The binder covers a mostly helical surface of the bacterial ATP synthase delta subunit, formed by the target's N-terminal helix and a helical stretch farther along the chain. Nonpolar side chains lie among charged and polar ones there. The binder is a 64-residue miniprotein with two helices.

Target sequence: MAKLVSKTYGDALFDLSVEENSVDAMMQEVLAVREALAENPDLAQVLRNPDIGKEEKLNLVEKVFKGRVSDNLTGFLRIVVDKQRYGELDAILDYFVARVKEYKKIGMAHVTSPMELSEEWKARIKEKLLATTGYVEMEMTYAVDPGLIGGLVIRIGDTVVDSSVRSRLADVVRRLQRTSLEPQKEMRE

Starting binder: MSLERLYEVNRRFYRLLKKSIREMIREAEEEGDEELAEELKAFLRDEFEGGWREFLARYRRALQ

This is the structural model for those sequences.
């Protein structure tokens, strides 16, 4: 049910933004809404409270967002409240953001290393990923896990390359070949 | 937001929501997943039976 709601509502918002040639603007507005909701937990508490009437909740949404975001996004948020889907709003907006990034071919790479990477190494990893994948831009995040013994763990979507203890190139290639015709590119040690 | 603008925005989103659900139903039926198809049909009814009619009633009252 939750995945159905987030997919359905998120796709509707995305499709509208494409129809109006407003994908970039809607993305910025959605990010602003996500930040506002994260900074104002009282809003979520009000929307979840069954003793508060639907009209009062709708007026609150209008008051908070009117003039800050487009009529389309304001109207969308009102529909979410009207259908009592406010518990899934975070998932809906996350789905929309992911959908926009895929539409724009922006990859998201999560790199875990045994020790902090230099800026030079971060740049080399990003360059390699762009050269070996179909993405036109890559958003990089980095984490340190001292439990890794050498090498890196790179996650791009569902693809994970783990070269920490196993430095054999053949092992990495073998894992990637099992997914044959995959648009994601192989990661090398 | 004016009531006319709100009506237009809601109308467009309800169209897109219905389109998305109907496509998912068709895909589930083509794959022979009757349980999923029935779940999606119930979801389509739940999302539209009350909300759309309630919205139209509010809109019509506001225009009078």
């Amino acid at each position: 049910m939750a995945k159905l709601v987030s997919k359905t509502y998120g796709d509707a918002l995305f499709d509208l933004s494409v129809e109006e040639n407003s994908v970039d603007a809607m993305m910025q507005e959605v990010l602003a809404v996500r930040e506002a909701l994260a900074e104002n937990p009282d809003l979520a508490q009000v929307l979840r409270n069954p003793d508060i009437g639907k009209e009062e909740k709708l007026n609150l949404v209008e008051k908070v967002f009117k003039g800050r975001v487009s009529d389309n996004l304001t109207g969308f948020l009102r529909i979410v409240v009207d259908k009592q889907r406010y518990g899934e709003l975070d998932a809906i907006l996350d789905y929309f953001v992911a959908r926009v990034k895929e539409y724009k071919k922006i990859g998201m790479a999560h790199v875990t290393s045994p020790m902090e990477l230099s800026e030079e190494w971060k740049a080399r990893i990003k360059e390699k990923l762009l050269a070996t994948t179909g993405y036109v831009e890559m958003e990089m995040t980095y984490a340190v896990d001292p439990g890794l013994i050498g090498g890196l763990v790179i996650r791009i979507g569902d693809t994970v390359v783990d070269s920490s203890v196993r430095s054999r190139l053949a092992d990495v290639v073998r894992r990637l070949q099992r997914t044959s015709l995959e648009p994601q590119k192989e990661m090398r040690e | 937001m004016s009531l006319e603008r709100l009506y237009e925005v809601n109308r467009r989103f309800y169209r897109l929501l219905k389109k998305s659900i109907r496509e998912m139903i068709r895909e589930a039926e083509e794959e022979g997943d009757e349980e999923l198809a029935e779940e999606l049909k119930a979801f389509l009814r739940d999302e539209f039976e009350g909300g759309w009619r309630e919205f139209l009633a509010r809109y019509r009252r506001a225009l009078q």

Every structure and outcome here is computed, not measured. Each trial is built on and compared with the parent, the best design up to that point.

## Trial 1

Is p.Arg12Lys likely to hurt the interaction with the target?

No, predicted binding improves greatly, and this variant becomes the parent. On the binder's first helix, Arg12 lies against target Leu16 and forms salt bridges with target Glu19 and Glu20. Lysine keeps the Leu16 contact and the Glu20 bridge, while binder Met24 gains contact with target Thr8. A slimmer cation may suit this acidic patch, though the contacts do not explain so large a gain.

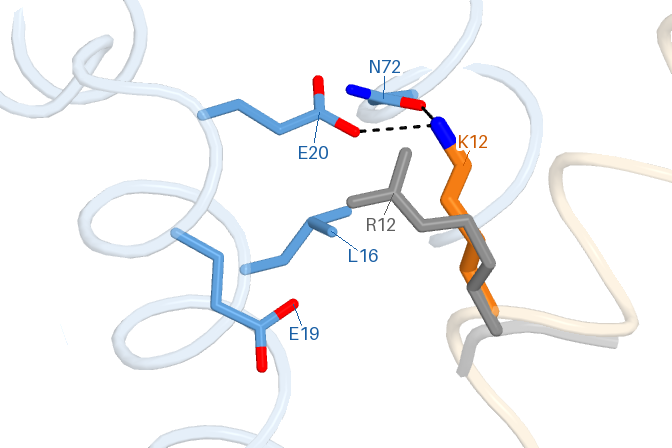
Close-up of p.Arg12Lys, with the old side chain gray, the new one orange, and target Leu16, Glu19, Glu20 and Asn72 blue. Dashes in these pictures mark polar contacts in a single prediction; the text counts only contacts that most of the models share.

## Trial 2

Is p.Arg15His + p.Glu39Gln worth synthesizing for tighter binding?

No, it is predicted to bind worse. Histidine, shorter and mostly uncharged, loses the salt bridge from binder Arg15 to target Glu19. On the second helix, glutamine loses a faint contact with target Met1. The missing bridge is a plausible cause, but the replacements are not tested separately.

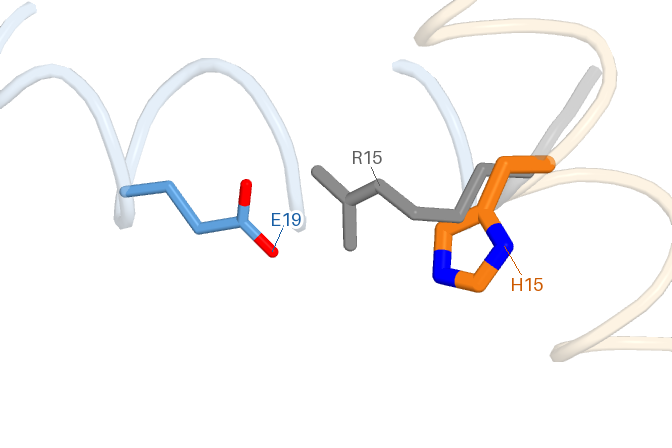
The p.Arg15His site with target Glu19.

## Trial 3

Consider p.Tyr14Val + p.Leu16Asp. Does it raise, lower or preserve binding?

It lowers predicted binding sharply. In the parent, binder Tyr14 rests on target Ile79, and binder Leu16 on target Ala12, Asp15 and Leu16. The variant cannot be placed reliably, so its contacts are unknown. A carboxylate near nonpolar groups and target Asp15 would probably be costly, and losing the tyrosine may contribute.

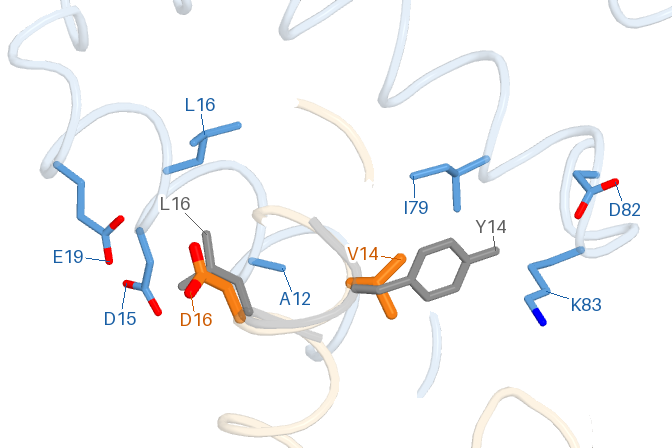
The p.Tyr14Val + p.Leu16Asp sites with target residues including Ala12, Asp15, Leu16 and Ile79.

## Trial 4

Is p.Met1His harmful or helpful to the complex?

It is predicted to be very harmful. At the binder's N-terminal tip, Met1 lies against target Asp71 and Thr74 and makes a backbone hydrogen bond to target Glu62. Histidine finds no lasting contact, and several first-helix contacts disappear, although binder Trp52 now reaches target Ile79 and Lys83. Methionine's flexible chain may help pin this end down.

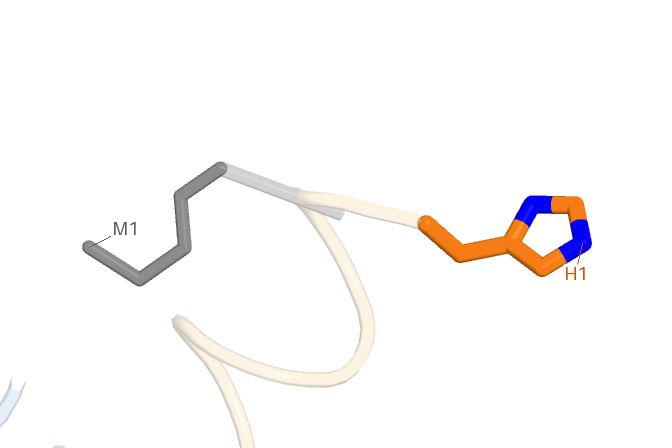
The p.Met1His site, with the old binder laid onto the new pose.

## Trial 5

Could p.Ser20Asn strengthen the binder's hold on the target?

No, it is expected to weaken it. Binder Ser20, on the first helix, only grazes target Thr8 and Asp11, whereas asparagine hydrogen-bonds to target Asp15. The new bond does not explain a loss, so perhaps the larger side chain fits less comfortably.

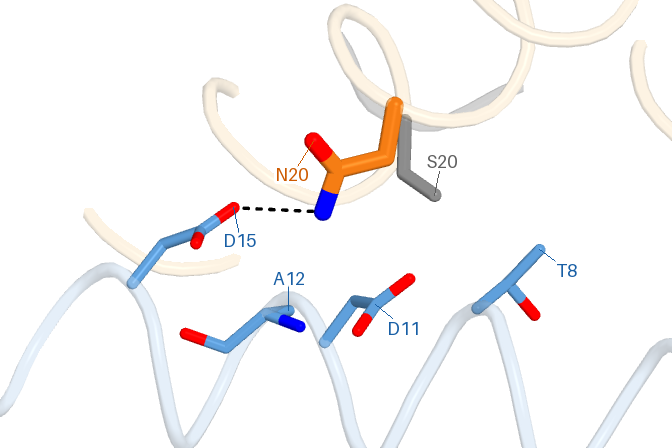
The p.Ser20Asn site with target Thr8, Asp11, Ala12 and Asp15.

## Trial 6

Is p.Leu17Met + p.Met24Gln likely to hurt the interaction?

No, it is predicted to help, and both replacements join Lys12 in the new parent. Binder Met17 covers target Thr8, Tyr9 and Ala12, as leucine does. Farther along the first helix, Gln24 gives up target Leu4, stays against target Lys7 and hydrogen-bonds to target Thr8. Binder Ser20 also gains a hydrogen bond to target Asp11. Better polar pairing may be the reason, but neither replacement can take sole credit.

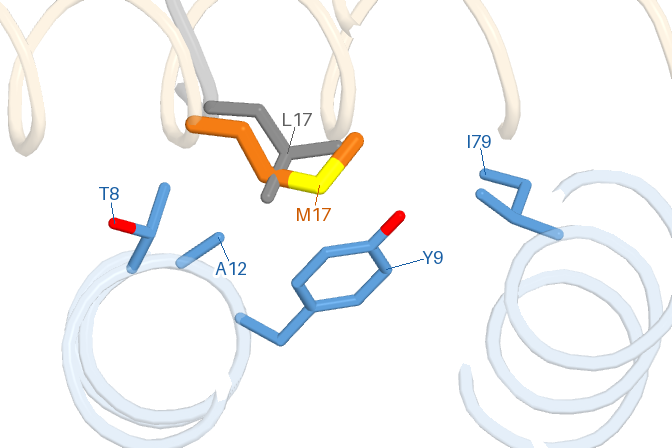
The p.Leu17Met site with target Thr8, Tyr9, Ala12 and Ile79.

## Trial 7

Is p.Leu40Ala worth making if the goal is tighter binding?

Probably not, as predicted binding is about the same, and the parent stays. On the binder's second helix, alanine still touches target Leu4, as leucine does. Binder Leu36 gains contact with that residue while binder Ile21 loses it, so neighbors may make up for the smaller side chain.

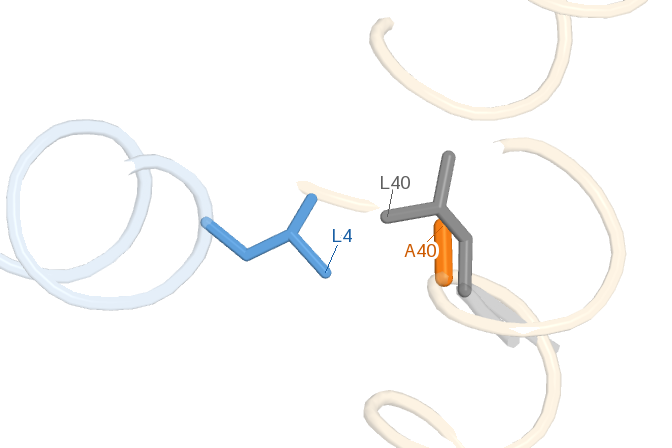
The p.Leu40Ala site with target Leu4.

## Trial 8

Consider p.Val9Thr. Does binding rise, fall or hold?

It is predicted to fall. Binder Val9, on the first helix, sits against target Asn72 and Gly75, while threonine only brushes these and target Asp71. The two side chains have similar shapes, which suggests that this spot prefers a methyl group to a hydroxyl.

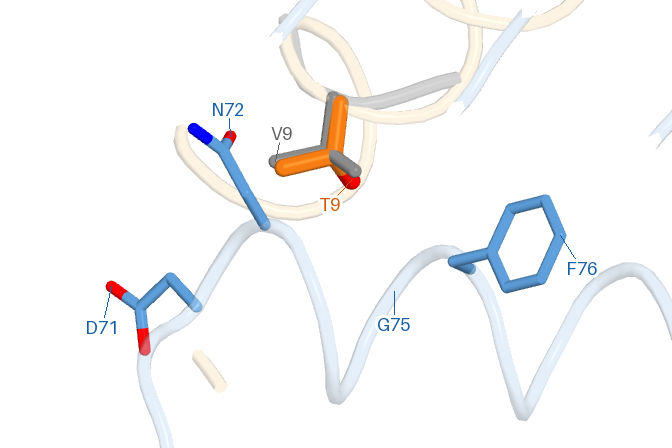
The p.Val9Thr site with target Asp71, Asn72, Gly75 and Phe76.

## Trial 9

Does p.Tyr14Phe harm or help the complex?

It harms it, according to the prediction. Binder Tyr14 leans on target Ile79, but phenylalanine holds no stable contact with the target. Only a hydroxyl is removed, and since it shows no hydrogen bond to the target, its role may be to position the ring.

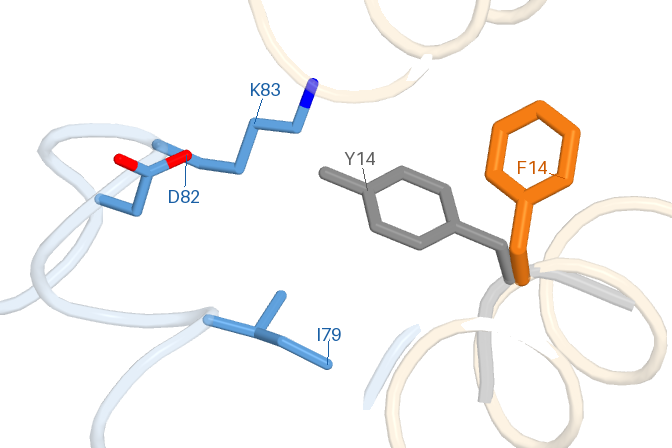
The p.Tyr14Phe site with target Ile79, Asp82 and Lys83.

## Trial 10

Could p.Phe13Ser + p.Glu39Val boost binding?

No, modelled binding drops steeply. Binder Phe13 spans both helical stretches of the target, touching Ala12, Leu13, Leu16, Asn72, Phe76 and Ile79. Serine reaches only target Gly75 and Ile79, while binder Val39 picks up target Leu4. The binder shifts, and its Met1 loses its hold on target Glu62, Asp71 and Thr74. Removing the ring from a largely hydrophobic pocket is the likelier cause, though it is not isolated.

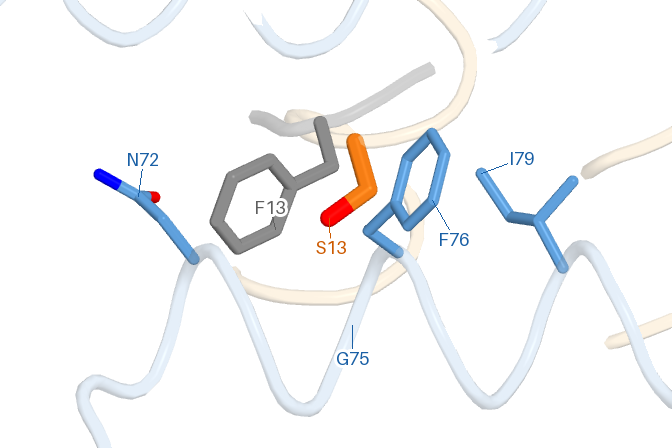
The p.Phe13Ser site with target Asn72, Gly75, Phe76 and Ile79, the old binder laid onto the new pose.

## Trial 11

Is p.Glu47Asp likely to hurt the interaction?

No, it is predicted to stay about level, and the parent is kept. On the binder's second helix, the shorter aspartate loses glutamate's hydrogen bond to target Tyr9 and its backbone hydrogen bond with target Lys83. It still touches Lys83 and forms the salt bridge with target Arg85, which may be enough.

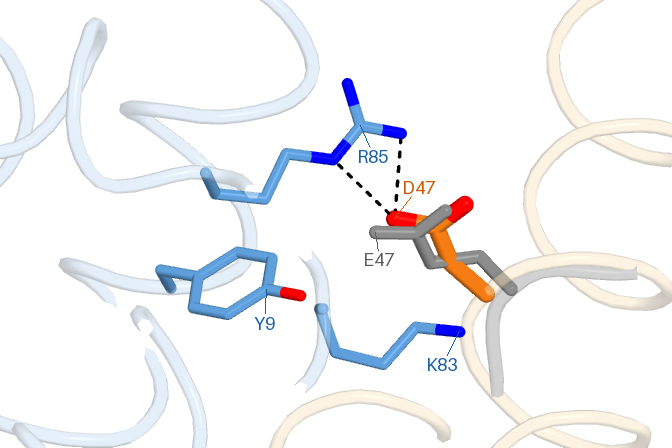
The p.Glu47Asp site with target Tyr9, Lys83 and Arg85.

## Trial 12

Is p.Val9His worth synthesizing for a tighter complex?

No, it is expected to bind far worse. Histidine touches target Asp71 and hydrogen-bonds to target Asn72, but lacks valine's contact with target Gly75. Nearby, binder Met1 loses target Thr74, and binder Arg5 no longer rests on target Asp71. The ring may be too bulky and polar for such close quarters.

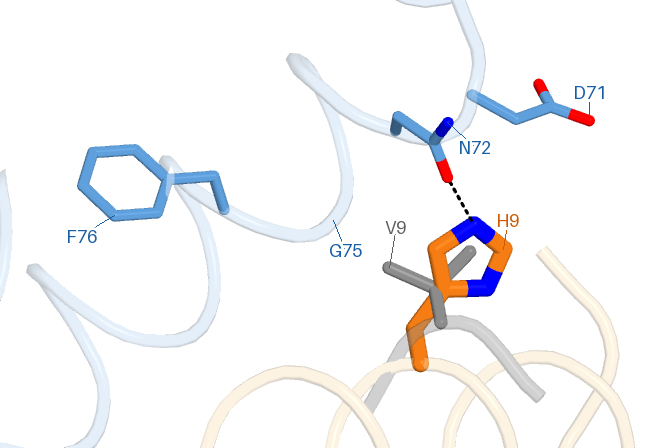
The p.Val9His site with target Asp71, Asn72, Gly75 and Phe76.

## Trial 13

Consider p.Arg5Glu. Does it raise, lower or preserve binding?

It roughly preserves predicted binding, so the parent stands. Early in the first helix, the salt bridge from binder Arg5 to target Asp71 gives way to neighboring negative charges. Binder Met1 meanwhile gains packing against target Glu62 and Gly75. That may offset the repulsion, or water may screen the charges.

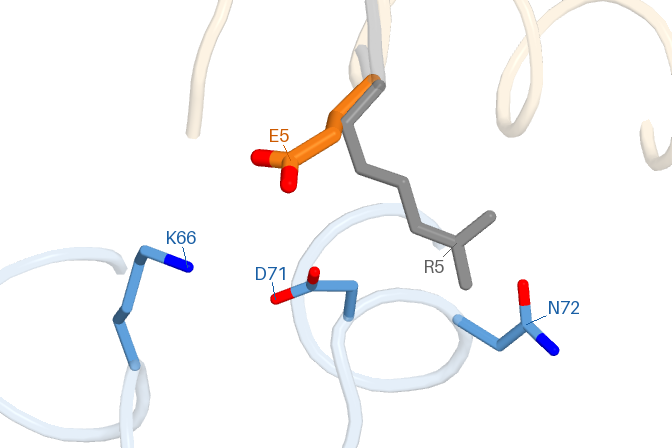
The p.Arg5Glu site with target Lys66, Asp71 and Asn72.

## Trial 14

Is p.Met1Trp + p.Ile21Asp harmful or helpful?

The pair is predicted to be harmful. Tryptophan keeps methionine's partners and extends to target Gly75 and Arg78, but lacks the backbone hydrogen bond to target Glu62. On the first helix, aspartate loses isoleucine's contact with target Leu4 and only skims target Thr8. Binder Phe43 also parts from target Met1 and Leu4. A charge beside this nonpolar patch may be costly, though either replacement could be responsible.

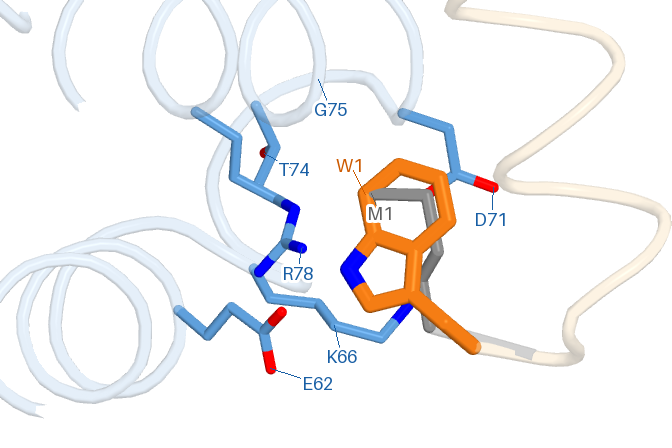
The p.Met1Trp site with target Glu62, Lys66, Asp71, Thr74, Gly75 and Arg78.

## Trial 15

Could p.Glu31Ala tighten binding?

No, computed binding stays about level, and the parent is unchanged. Neither glutamate nor alanine at this first-helix position keeps contact with the target, which probably explains why removing the charge matters so little.

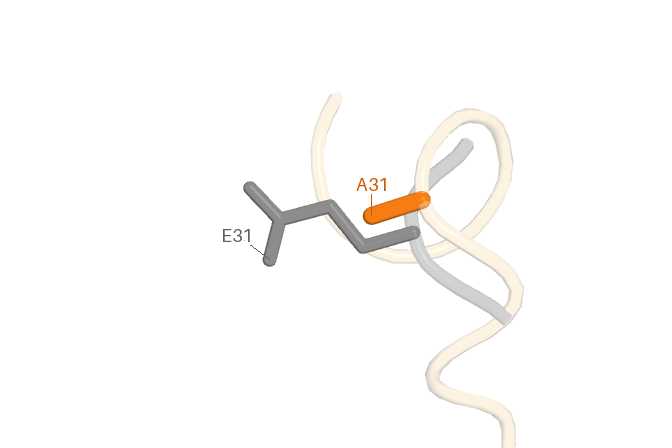
The p.Glu31Ala site, with no target residue close enough to draw.

## Trial 16

Is p.Ser20Lys + p.Glu47Trp likely to hurt the interaction?

Yes, the predicted loss is large. Binder Lys20 trades serine's hydrogen bond to target Asp11 for a salt bridge with target Asp15, and comes near the like charge of target Arg99. Binder Trp47 lies against target Tyr9, Ile79 and Lys83, but forfeits the hydrogen bond to Tyr9 and the salt bridge with target Arg85. The new contacts apparently fail to repay the lost polar pairing, though each replacement's share is unknown.

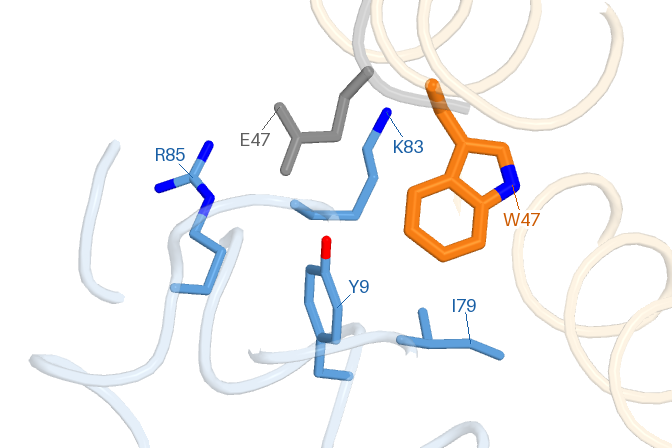
The p.Glu47Trp site with target Tyr9, Ile79, Lys83 and Arg85.

## Trial 17

Is p.Leu16Ile + p.Glu39Gln worth making for tighter binding?

No, it is predicted to bind much worse. Isoleucine meets target Ala12, Asp15 and Leu16 just as leucine does, and binder position 39 still only grazes target Met1. Binder Ser20, however, loses target Thr8 and Asp11. Branching next to the backbone may disturb how the helix sits, but the contacts leave the size of the loss unexplained, and the glutamine cannot be ruled out.

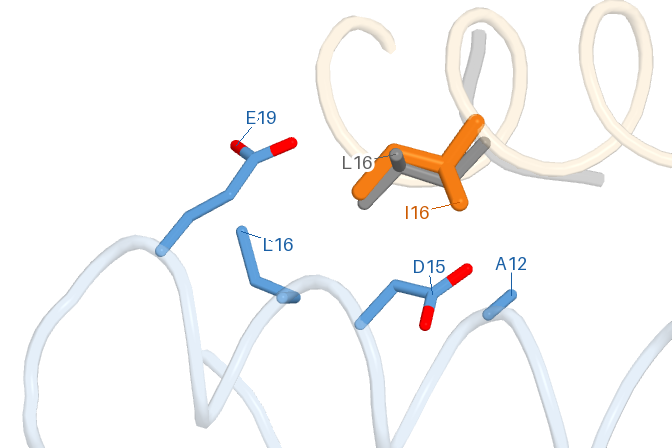
The p.Leu16Ile site with target Ala12, Asp15, Leu16 and Glu19.

## Trial 18

Consider p.Met1Ser. Does binding rise, fall or hold?

It falls in the prediction. Serine keeps none of methionine's contacts with target Glu62, Lys66, Asp71 and Thr74. Binder Ser2 gains a hydrogen bond to target Lys66, but that seems too little to replace the lost anchor.

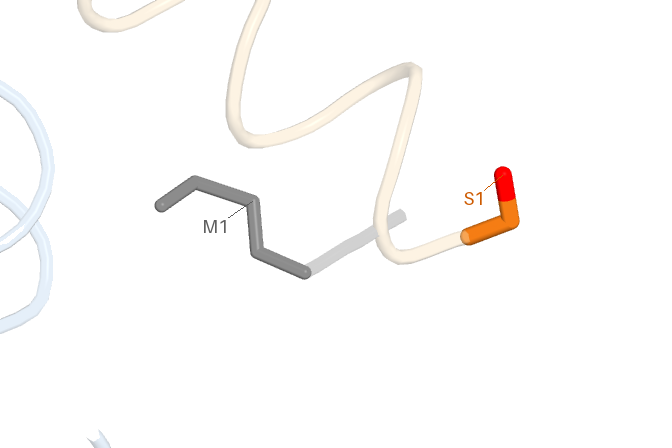
The p.Met1Ser site, with the old binder laid onto the new pose.

## What the predictions favor

The best design of the series carries p.Arg12Lys + p.Leu17Met + p.Met24Gln. It is predicted to bind far better than the start, and its interface is modelled with confidence.

Final binder: MSLERLYEVNRKFYRLMKKSIREQIREAEEEGDEELAEELKAFLRDEFEGGWREFLARYRRALQ

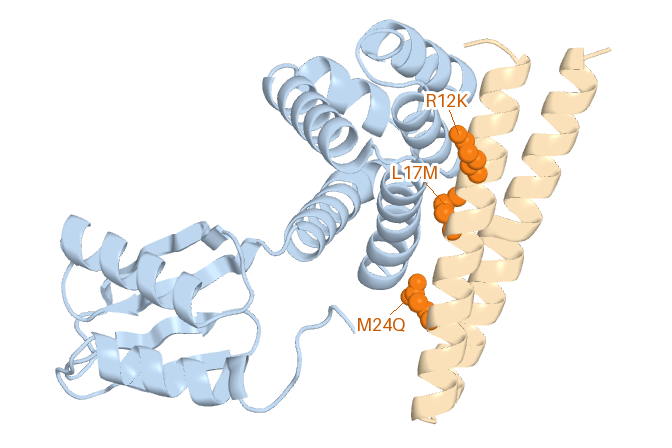
The final complex, with the target pale blue, the binder pale orange and the side chains that differ from the start as orange spheres.

The predictions favor a nonpolar stripe along the binder's first helix: compact Val9 against target Gly75, Phe13 between the target's helices, and Leu16 and Met17 around target Ala12. Beside it, Tyr14 does better than phenylalanine at target Ile79. Binder Met1 holds one end of the interface, while binder Ile21 and Phe43 cover target Leu4 at the other. The evidence for binder positions 13, 16, 17, 21 and 24 comes from paired replacements, and position 43 is untested.

Around that stripe, the favored polar residues are Lys12 facing target Glu20, Arg15 facing target Glu19, a small Ser20 at target Asp11, Gln24 at target Thr8, and either acid at position 47 for target Arg85. Binder positions 5, 31 and 40 tolerate the replacements tried.

The predictions argue against histidine or serine at binder position 1, polar side chains at 9 and larger ones at 20. Less certainly, they also disfavor losing the ring at 13, isoleucine at 16, aspartate at 16 or 21, and tryptophan at 47.